# Mutating an antibody Fv against a DUF4326 protein

The target was a DUF4326 domain-containing protein from Pseudomonadota.

Target sequence: MPVRVQLRRSRGWRMPPDTVKVDRSTRWGNPFPAASAAARAEAVARFRAFVAAPGQADLREAIRRELRGRNLACWCPLDGPCHADELLRIANA

Starting Fv, with heavy chain (HC) and light chain (LC) each numbered sequentially: VH: QVQLVQSGAEVKKPGASVKVSCKAFGYTLTDLMIHWVRQAPGQGLEWVGWIIPEFDISRYAQKFQGRVTMTRDTSISTAYMELSRLRSDDTAVYYCARSTSWFLWNKLDYWGQGTMVTVSS VL: DIQMTQSPSSVSASVGDRVTIACQASQSVREEVNWYQQRPGKAPQLLIYKASTRQSGVPSRFSGSGSGTDFTLTINSLQPEDFATYYCQQSHGMIVTFGGGTKLEIK

The predicted pose of the binder on its target:
Amino acid sequence: MPVRVQLRRSRGWRMPPDTVKVDRSTRWGNPFPAASAAARAEAVARFRAFVAAPGQADLREAIRRELRGRNLACWCPLDGPCHADELLRIANA
Amino acid sequence: QVQLVQSGAEVKKPGASVKVSCKAFGYTLTDLMIHWVRQAPGQGLEWVGWIIPEFDISRYAQKFQGRVTMTRDTSISTAYMELSRLRSDDTAVYYCARSTSWFLWNKLDYWGQGTMVTVSS
Amino acid sequence: DIQMTQSPSSVSASVGDRVTIACQASQSVREEVNWYQQRPGKAPQLLIYKASTRQSGVPSRFSGSGSGTDFTLTINSLQPEDFATYYCQQSHGMIVTFGGGTKLEIK
């Protein structure tokens, strides 16, 4: 089962195999800003609504095509909300 | 037929601000993204930023952070770009352009006619 | 940020010639490059997206190829209306960068 991975800057950390970055440096990033950790849950809820919108069928198809079976890496703490959870759900449904 | 129509040319002094408008025809403004791209005389294309009109969120190129604001008024199908603290090297044609795939491909399929902004003392 | 380097900066050619324009990304952008044509005094127009897909209405003499970091636009059998400036653009991230442009001039 593909999982979320937390990106790290620590010495010796390496991205696992079969892992794709989905942070804001990539097209898979959450476009909704979160000015604080407290705002992150709202930004993730907005991302979920955005990706589910009727006009985003091409985006959902691209998620299925390119992210299926891949671990998704972002800076978000693993015990908190992240848009990567929505990407995993769509890609592997 | 999709069309983006921009406001007219502007002449400004250094230190002033300019606000350029981009009115959308032939589609619903909130369905797609709007990008702003500029071109100094004799130079190449330079991306300024994008706005997602439905959610009123924007992202700007690093060099414009703090000087540019992108907004919209959905009731009149119009996007805006405001650039403050103008300098002579901001002299350029400013284009708005539509993205058809949100950020999936960032392909700019329809462009406005451009707005010349001249900054001179 | 991903830099896009175009070459050559200009090229002179005759009607009927074949021209190839190159674009190189500073890191892999997979197949996520778009190409634009800008005629003098006009706004740019989309030619190619996702490296090789022609936009609707673009003549088949325009073709794009490449993946990773190296991309090309090829114009077969140049026509008079093809003398313009061409730009590549990466579409990999949420921000956009353009190449510096290639001016195609009549010989």

All structures and binding outcomes here were predicted by a computer model that scored the interface, and none was measured.

## Round 1: LC G93→S

The starting Fv served as the template for LC G93→S in CDR-L3, where glycine only grazed target S25, T26 and R27. The mutation was predicted to be neutral. Serine brushed the same residues just as lightly, apparently fitting without adding anything, and was not kept.

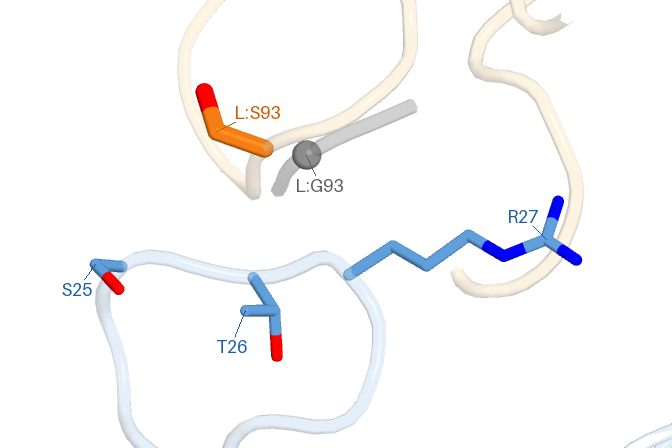
LC G93→S beside target S25, T26 and R27, with the old residue gray, the new one orange and the target residues blue. The close-ups each come from a single predicted structure, whose polar contacts are dashed; some don't hold up in repeat predictions, and the text doesn't count them.

## Round 2: HC F103→W and HC L104→N

HC F103→W and HC L104→N changed neighbors in CDR-H3. The phenylalanine had rested against target P31 and F50, while the leucine lay against target R27 and A62 and made a backbone hydrogen bond to that arginine.

Predicted binding was essentially unchanged, and the template stayed. The asparagine found no lasting contact, but the new tryptophan took over the bond to target R27, lay against R27, D58, L59 and A62, and hydrogen-bonded to the D58 backbone. HC W102 also reached target P31. The loop seemed to have redistributed its contacts without net gain.

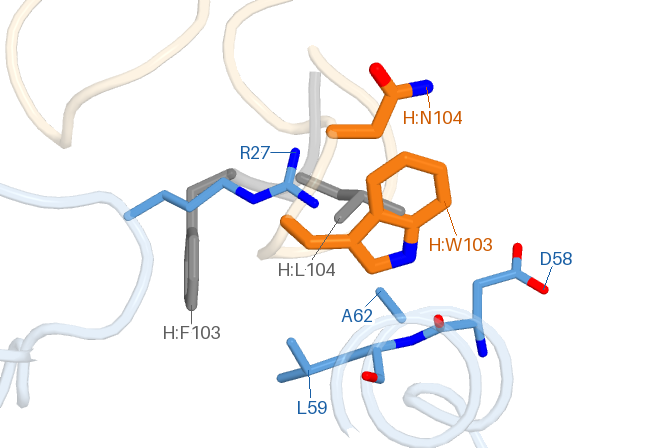
HC F103→W and HC L104→N near target R27, D58, L59 and A62, with the old binder overlaid on the new pose.

## Round 3: HC F55→M

HC F55→M replaced a CDR-H2 residue that nestled against target F32 and F50 and made a backbone hydrogen bond to target R46. The variant was a poorer predicted binder and was dropped. It could not be placed reliably on the target, but a flexible methionine plausibly matched two aromatic partners less well than a flat ring had.

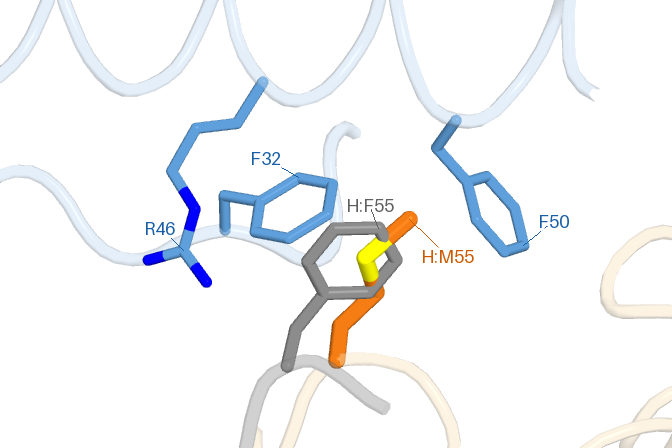
HC F55→M with target F32, R46 and F50.

## Round 4: HC F55→Q

HC F55→Q put an amide in place of the same ring beside target F32 and F50. This was predicted to be strongly deleterious, so phenylalanine remained. No dependable structure emerged. Glutamine lacks both aromaticity and methionine's hydrophobicity, which may explain the larger loss at this nonpolar patch.

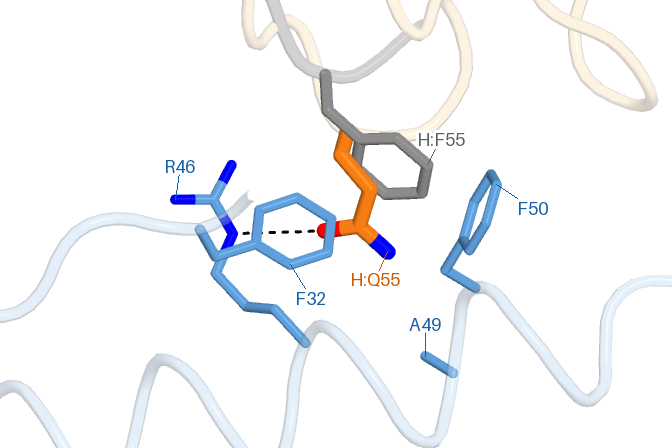
HC F55→Q with target F32, R46, A49 and F50.

## Round 5: HC R59→E and LC M94→E

HC R59→E in CDR-H2 and LC M94→E in CDR-L3 introduced two acids. The arginine had sat near the like charge of target R24, and the methionine had covered target R24, G29, N30 and P31.

Predicted binding was greatly reduced, and the pair was discarded. The binding geometry was uncertain, and neither mutation could be blamed alone. Stripping water from a carboxylate at LC position 94 may have cost more than any attraction to target R24 returned.

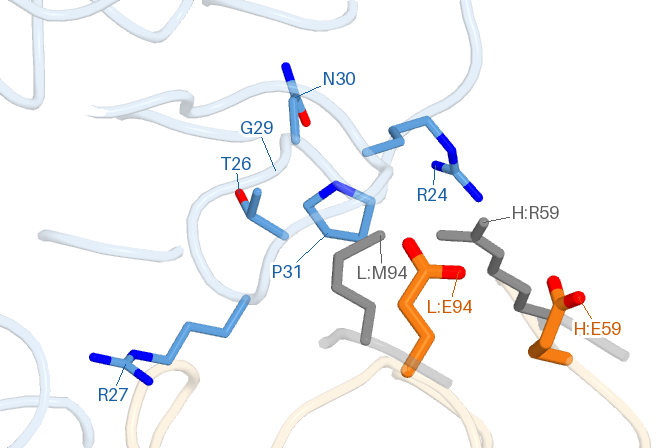
LC M94→E and HC R59→E with target R24, T26, R27, G29, N30 and P31.

## Round 6: HC I57→F and HC R59→F

HC I57→F and HC R59→F added two rings to CDR-H2, where the isoleucine had touched target P31 and F32 and the arginine lay near target R24. The variant was inferior by the score and was set aside. Its contacts could not be established, so crowding by the rigid rings was only a possible explanation.

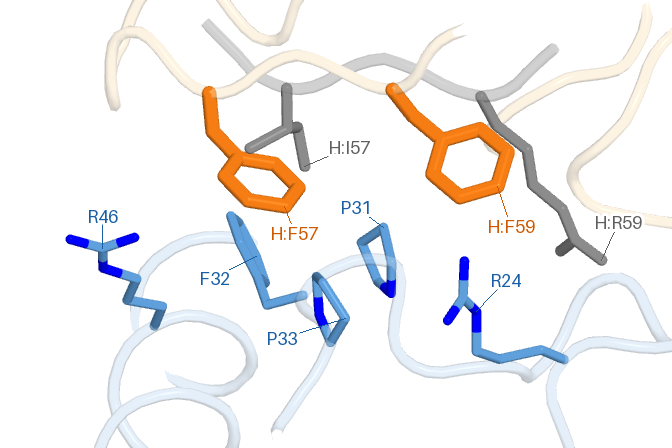
HC I57→F and HC R59→F with target R24, P31, F32, P33 and R46.

## Round 7: HC W102→Y

HC W102→Y exchanged aromatics at a CDR-H3 site that leaned on target F50 and Q56. Predicted binding stayed about level, leaving the template as it was. Tyrosine met the same two residues, suggesting that tryptophan's larger ring offered no special advantage.

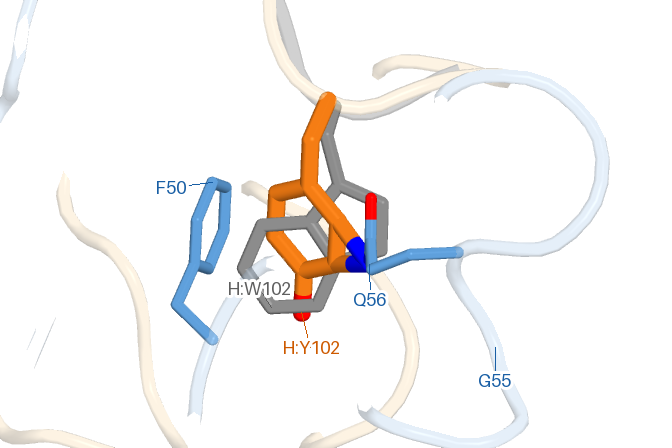
HC W102→Y with target F50, G55 and Q56.

## Round 8: LC E32→Q

LC E32→Q removed a charge from CDR-L1. The glutamate had lain against target R27 and formed a salt bridge with it, while also sitting near the negative charge of target E66.

The mutant was predicted to bind more weakly and was not adopted. Although its placement was unreliable, glutamine has nearly the shape of glutamate, so the salt bridge was probably worth more than relief from the repulsion.

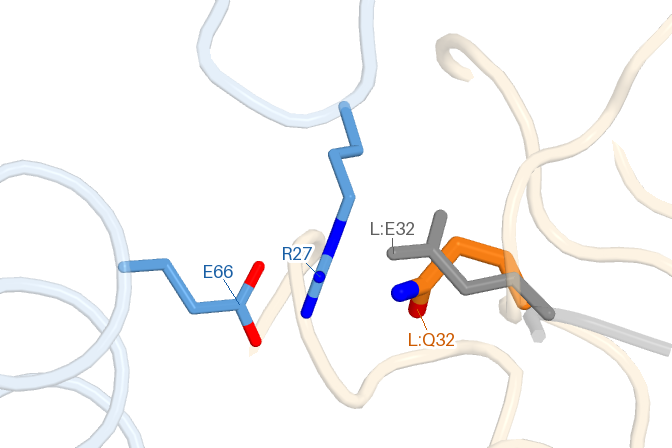
LC E32→Q with target R27 and E66.

## Round 9: HC R59→Y

HC R59→Y replaced the positive CDR-H2 side chain next to target R24. The effect was predicted to be neutral, and arginine was retained. Tyrosine settled against target R24, and LC K50 no longer sat near the like charge of target R65, but HC L104 lost its packing against target R27. These changes may have canceled out.

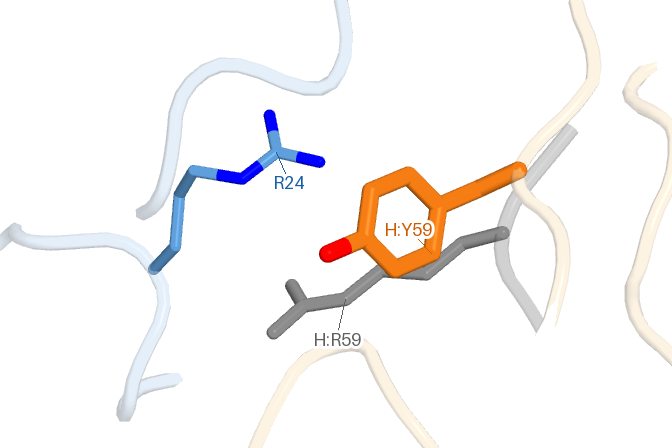
HC R59→Y with target R24.

## Round 10: HC R59→F and LC S91→D

HC R59→F, again beside target R24, was combined with LC S91→D in CDR-L3, where serine made only glancing contact with target R27. Predicted binding was reduced, and neither mutation was kept. The model gave no trustworthy arrangement. Since the similar tyrosine had been tolerated at HC position 59, the aspartate was a reasonable suspect, but it was never tested alone.

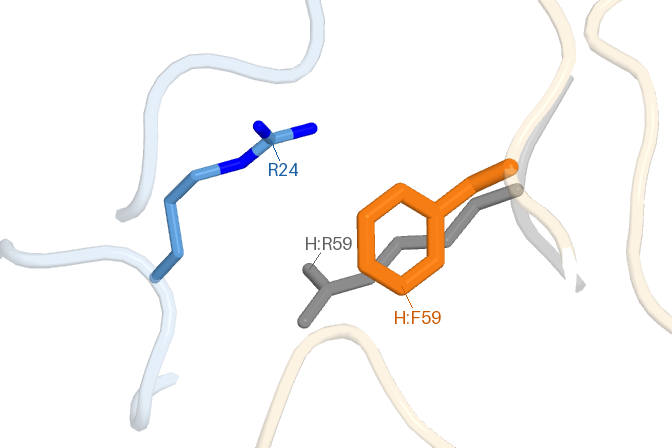
HC R59→F with target R24.

## Round 11: LC M94→D

LC M94→D put a short acid where methionine had spanned target R24, G29, N30 and P31. The result was a far poorer predicted binder, and the template stood. No reliable contacts could be read. Together with round 5, this suggested that a negative charge was poorly accommodated against the uncharged target stretch from G29 to P31.

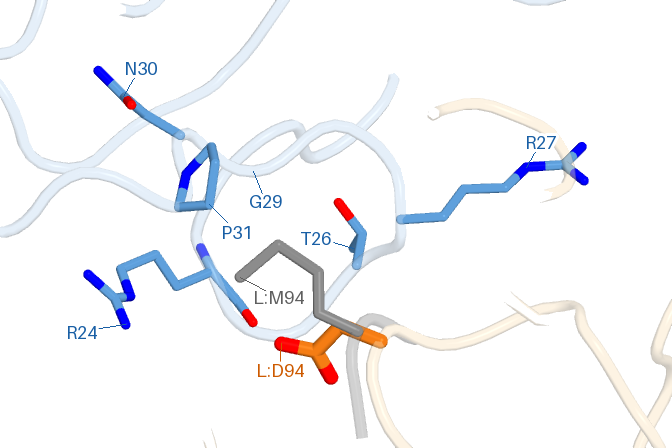
LC M94→D with target R24, T26, R27, G29, N30 and P31.

## Round 12: HC W102→S

HC W102→S swapped the CDR-H3 ring lying on target F50 and Q56 for a small hydroxyl side chain. The mutation was predicted to be beneficial and entered the template. Serine tucked against target L59, and LC E32 was no longer close to target E66. A compact polar residue may have let the loop seat better than either aromatic had.

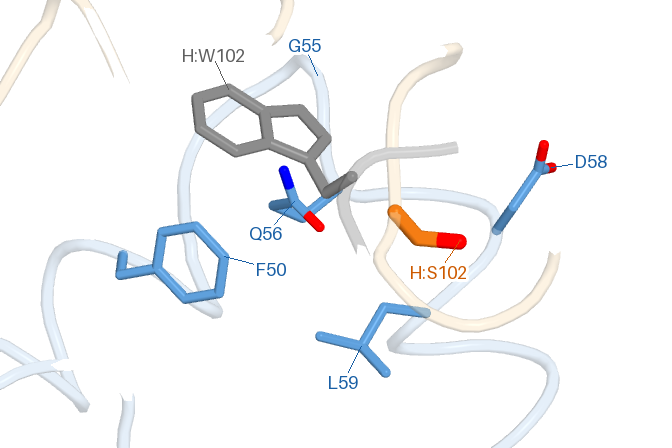
HC W102→S with target F50, G55, Q56, D58 and L59.

## Round 13: LC H92→D

LC H92→D altered a CDR-L3 histidine that, in the new template, only skimmed target T26 and R27. Predicted binding was about the same, so histidine stayed. Aspartate formed a backbone-to-backbone hydrogen bond with target R27. Histidine had made that bond in the starting Fv, so the side chain probably mattered little.

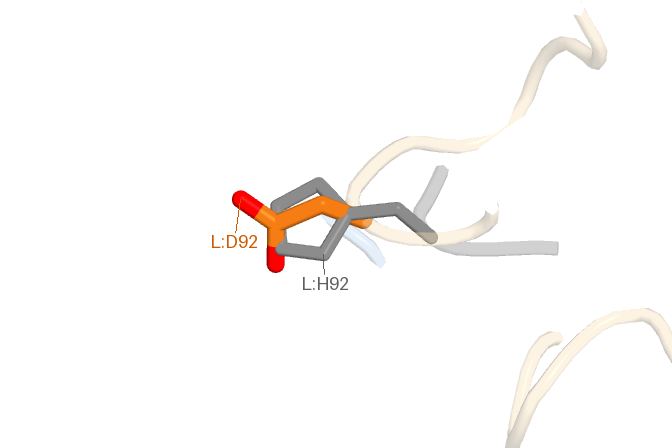
LC H92→D, with no target residue near enough to be drawn.

## Round 14: LC G93→Q

LC G93→Q added a long side chain where glycine lightly met target S25, T26 and R27. This was predicted to be deleterious, and glycine was retained.

Glutamine hydrogen-bonded to the target S25 backbone, HC W50 gained contact with target P31, and LC M94 reached target R27. However, LC E32 was again near target E66. The contacts did not clearly explain the loss, though a site that had tolerated serine may have lacked room for glutamine.

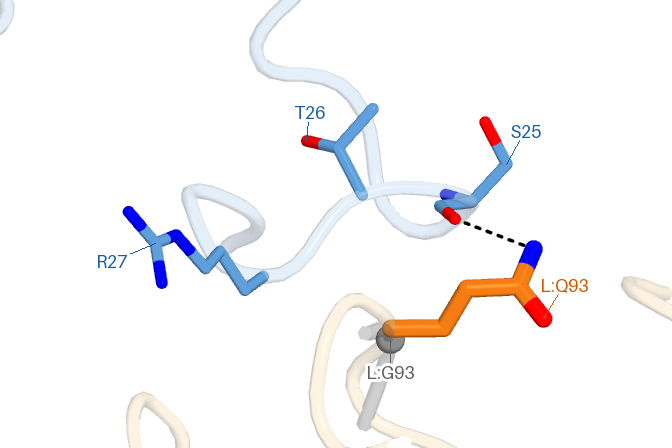
LC G93→Q with target S25, T26 and R27.

## Round 15: HC I57→V and LC M94→Q

HC I57→V trimmed a CDR-H2 residue touching target F32, while LC M94→Q replaced the methionine that now lay on target G29, N30 and P31. The pair was superior by the score, and both mutations joined the template.

Valine kept the contact with target F32. Glutamine lay against target G29 and hydrogen-bonded to its backbone, although HC L104 and LC E32 lost their packing against target R27. Unlike the acids tried earlier, an amide can donate a hydrogen bond without burying a charge. That was a plausible source of the gain, but neither mutation was isolated.

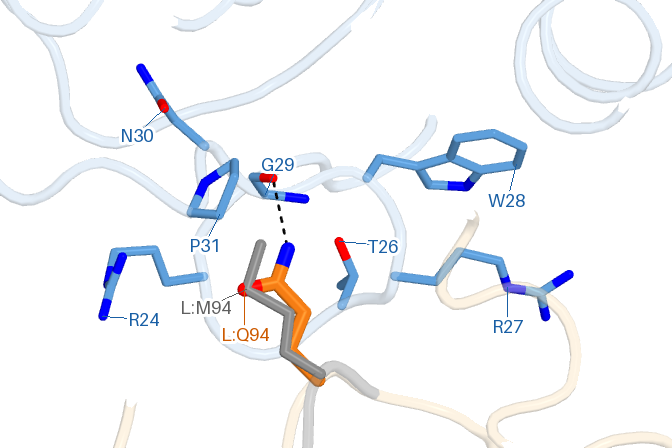
LC M94→Q with target R24, T26, R27, W28, G29, N30 and P31.

## Round 16: HC W50→D and HC I52→W

HC W50→D and HC I52→W reshaped CDR-H2, where the tryptophan had just reached target P31 and the isoleucine had pressed against target P31 and F50. The variant was predicted to bind much more weakly and was discarded. It had no well-defined placement. A charge beside the hydrophobic patch, excess bulk, or lost support for the antibody's own loops could each have contributed.

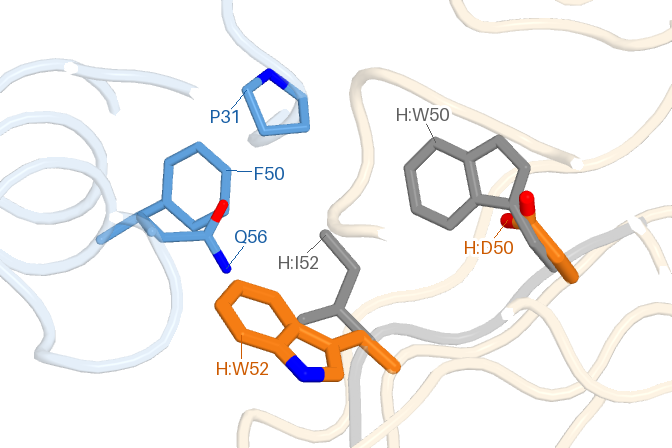
HC I52→W and HC W50→D with target P31, F50 and Q56.

## Round 17: HC S102→N

HC S102→N enlarged the CDR-H3 serine, which had touched target L59 and made a backbone hydrogen bond to target Q56. Predicted binding was improved, and the mutation was carried forward.

Asparagine kept the contact with target L59 and hydrogen-bonded to target Q56 and D58. Neighboring HC S101 gained hydrogen bonds to target G55 and Q56, and HC L104 again lay against target R27. The short amide probably reached more polar partners while avoiding aromatic bulk.

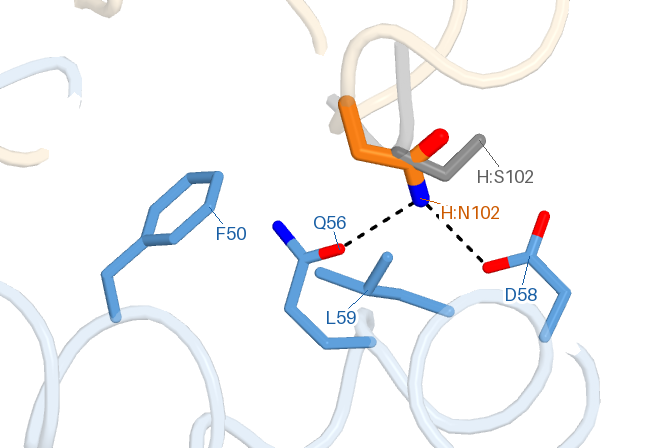
HC S102→N with target F50, Q56, D58 and L59.

## The final design and what the target favored

The best design came from round 17 and carried HC I57→V, HC W102→N and LC M94→Q. It was a far better predicted binder than the starting Fv, with a confidently modeled interface.

Final sequence: VH: QVQLVQSGAEVKKPGASVKVSCKAFGYTLTDLMIHWVRQAPGQGLEWVGWIIPEFDVSRYAQKFQGRVTMTRDTSISTAYMELSRLRSDDTAVYYCARSTSNFLWNKLDYWGQGTMVTVSS VL: DIQMTQSPSSVSASVGDRVTIACQASQSVREEVNWYQQRPGKAPQLLIYKASTRQSGVPSRFSGSGSGTDFTLTINSLQPEDFATYYCQQSHGQIVTFGGGTKLEIK

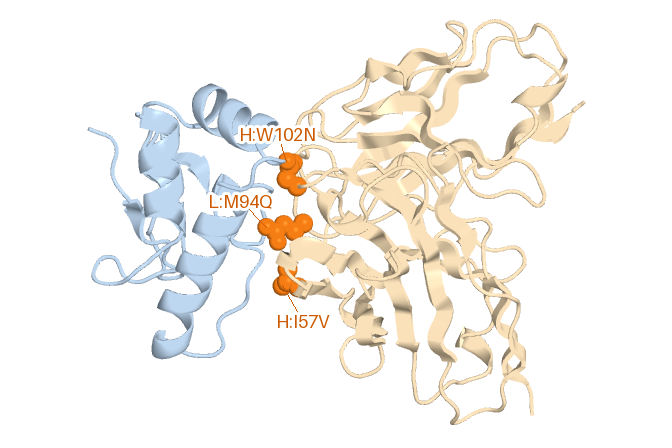
The final complex, with the target pale blue, the binder pale orange and the side chains that differ from the start as orange spheres.

The predictions favored a hydrophobic cover over target P31, F32 and F50, supplied by HC W50, I52, F55, V57 and F103. HC position 55 preferred its aromatic ring, and the best design kept aliphatic residues at HC positions 52 and 57. Target R27 was held by HC L104 and by an acid at LC position 32, while LC R30 formed a salt bridge with target E66.

Around that core, the predictions favored neutral hydrogen-bonding side chains: asparagine at HC position 102, facing target Q56 and D58, and, less certainly, glutamine at LC position 94, facing the target G29 backbone.

They disfavored an acid at LC position 94, neutralizing LC E32, removing the HC F55 ring and placing a long side chain at LC position 93. Larger rings at HC positions 52 and 57 and acids at HC position 50 and LC position 91 also accompanied weaker predicted binding, though each was tested only alongside another mutation.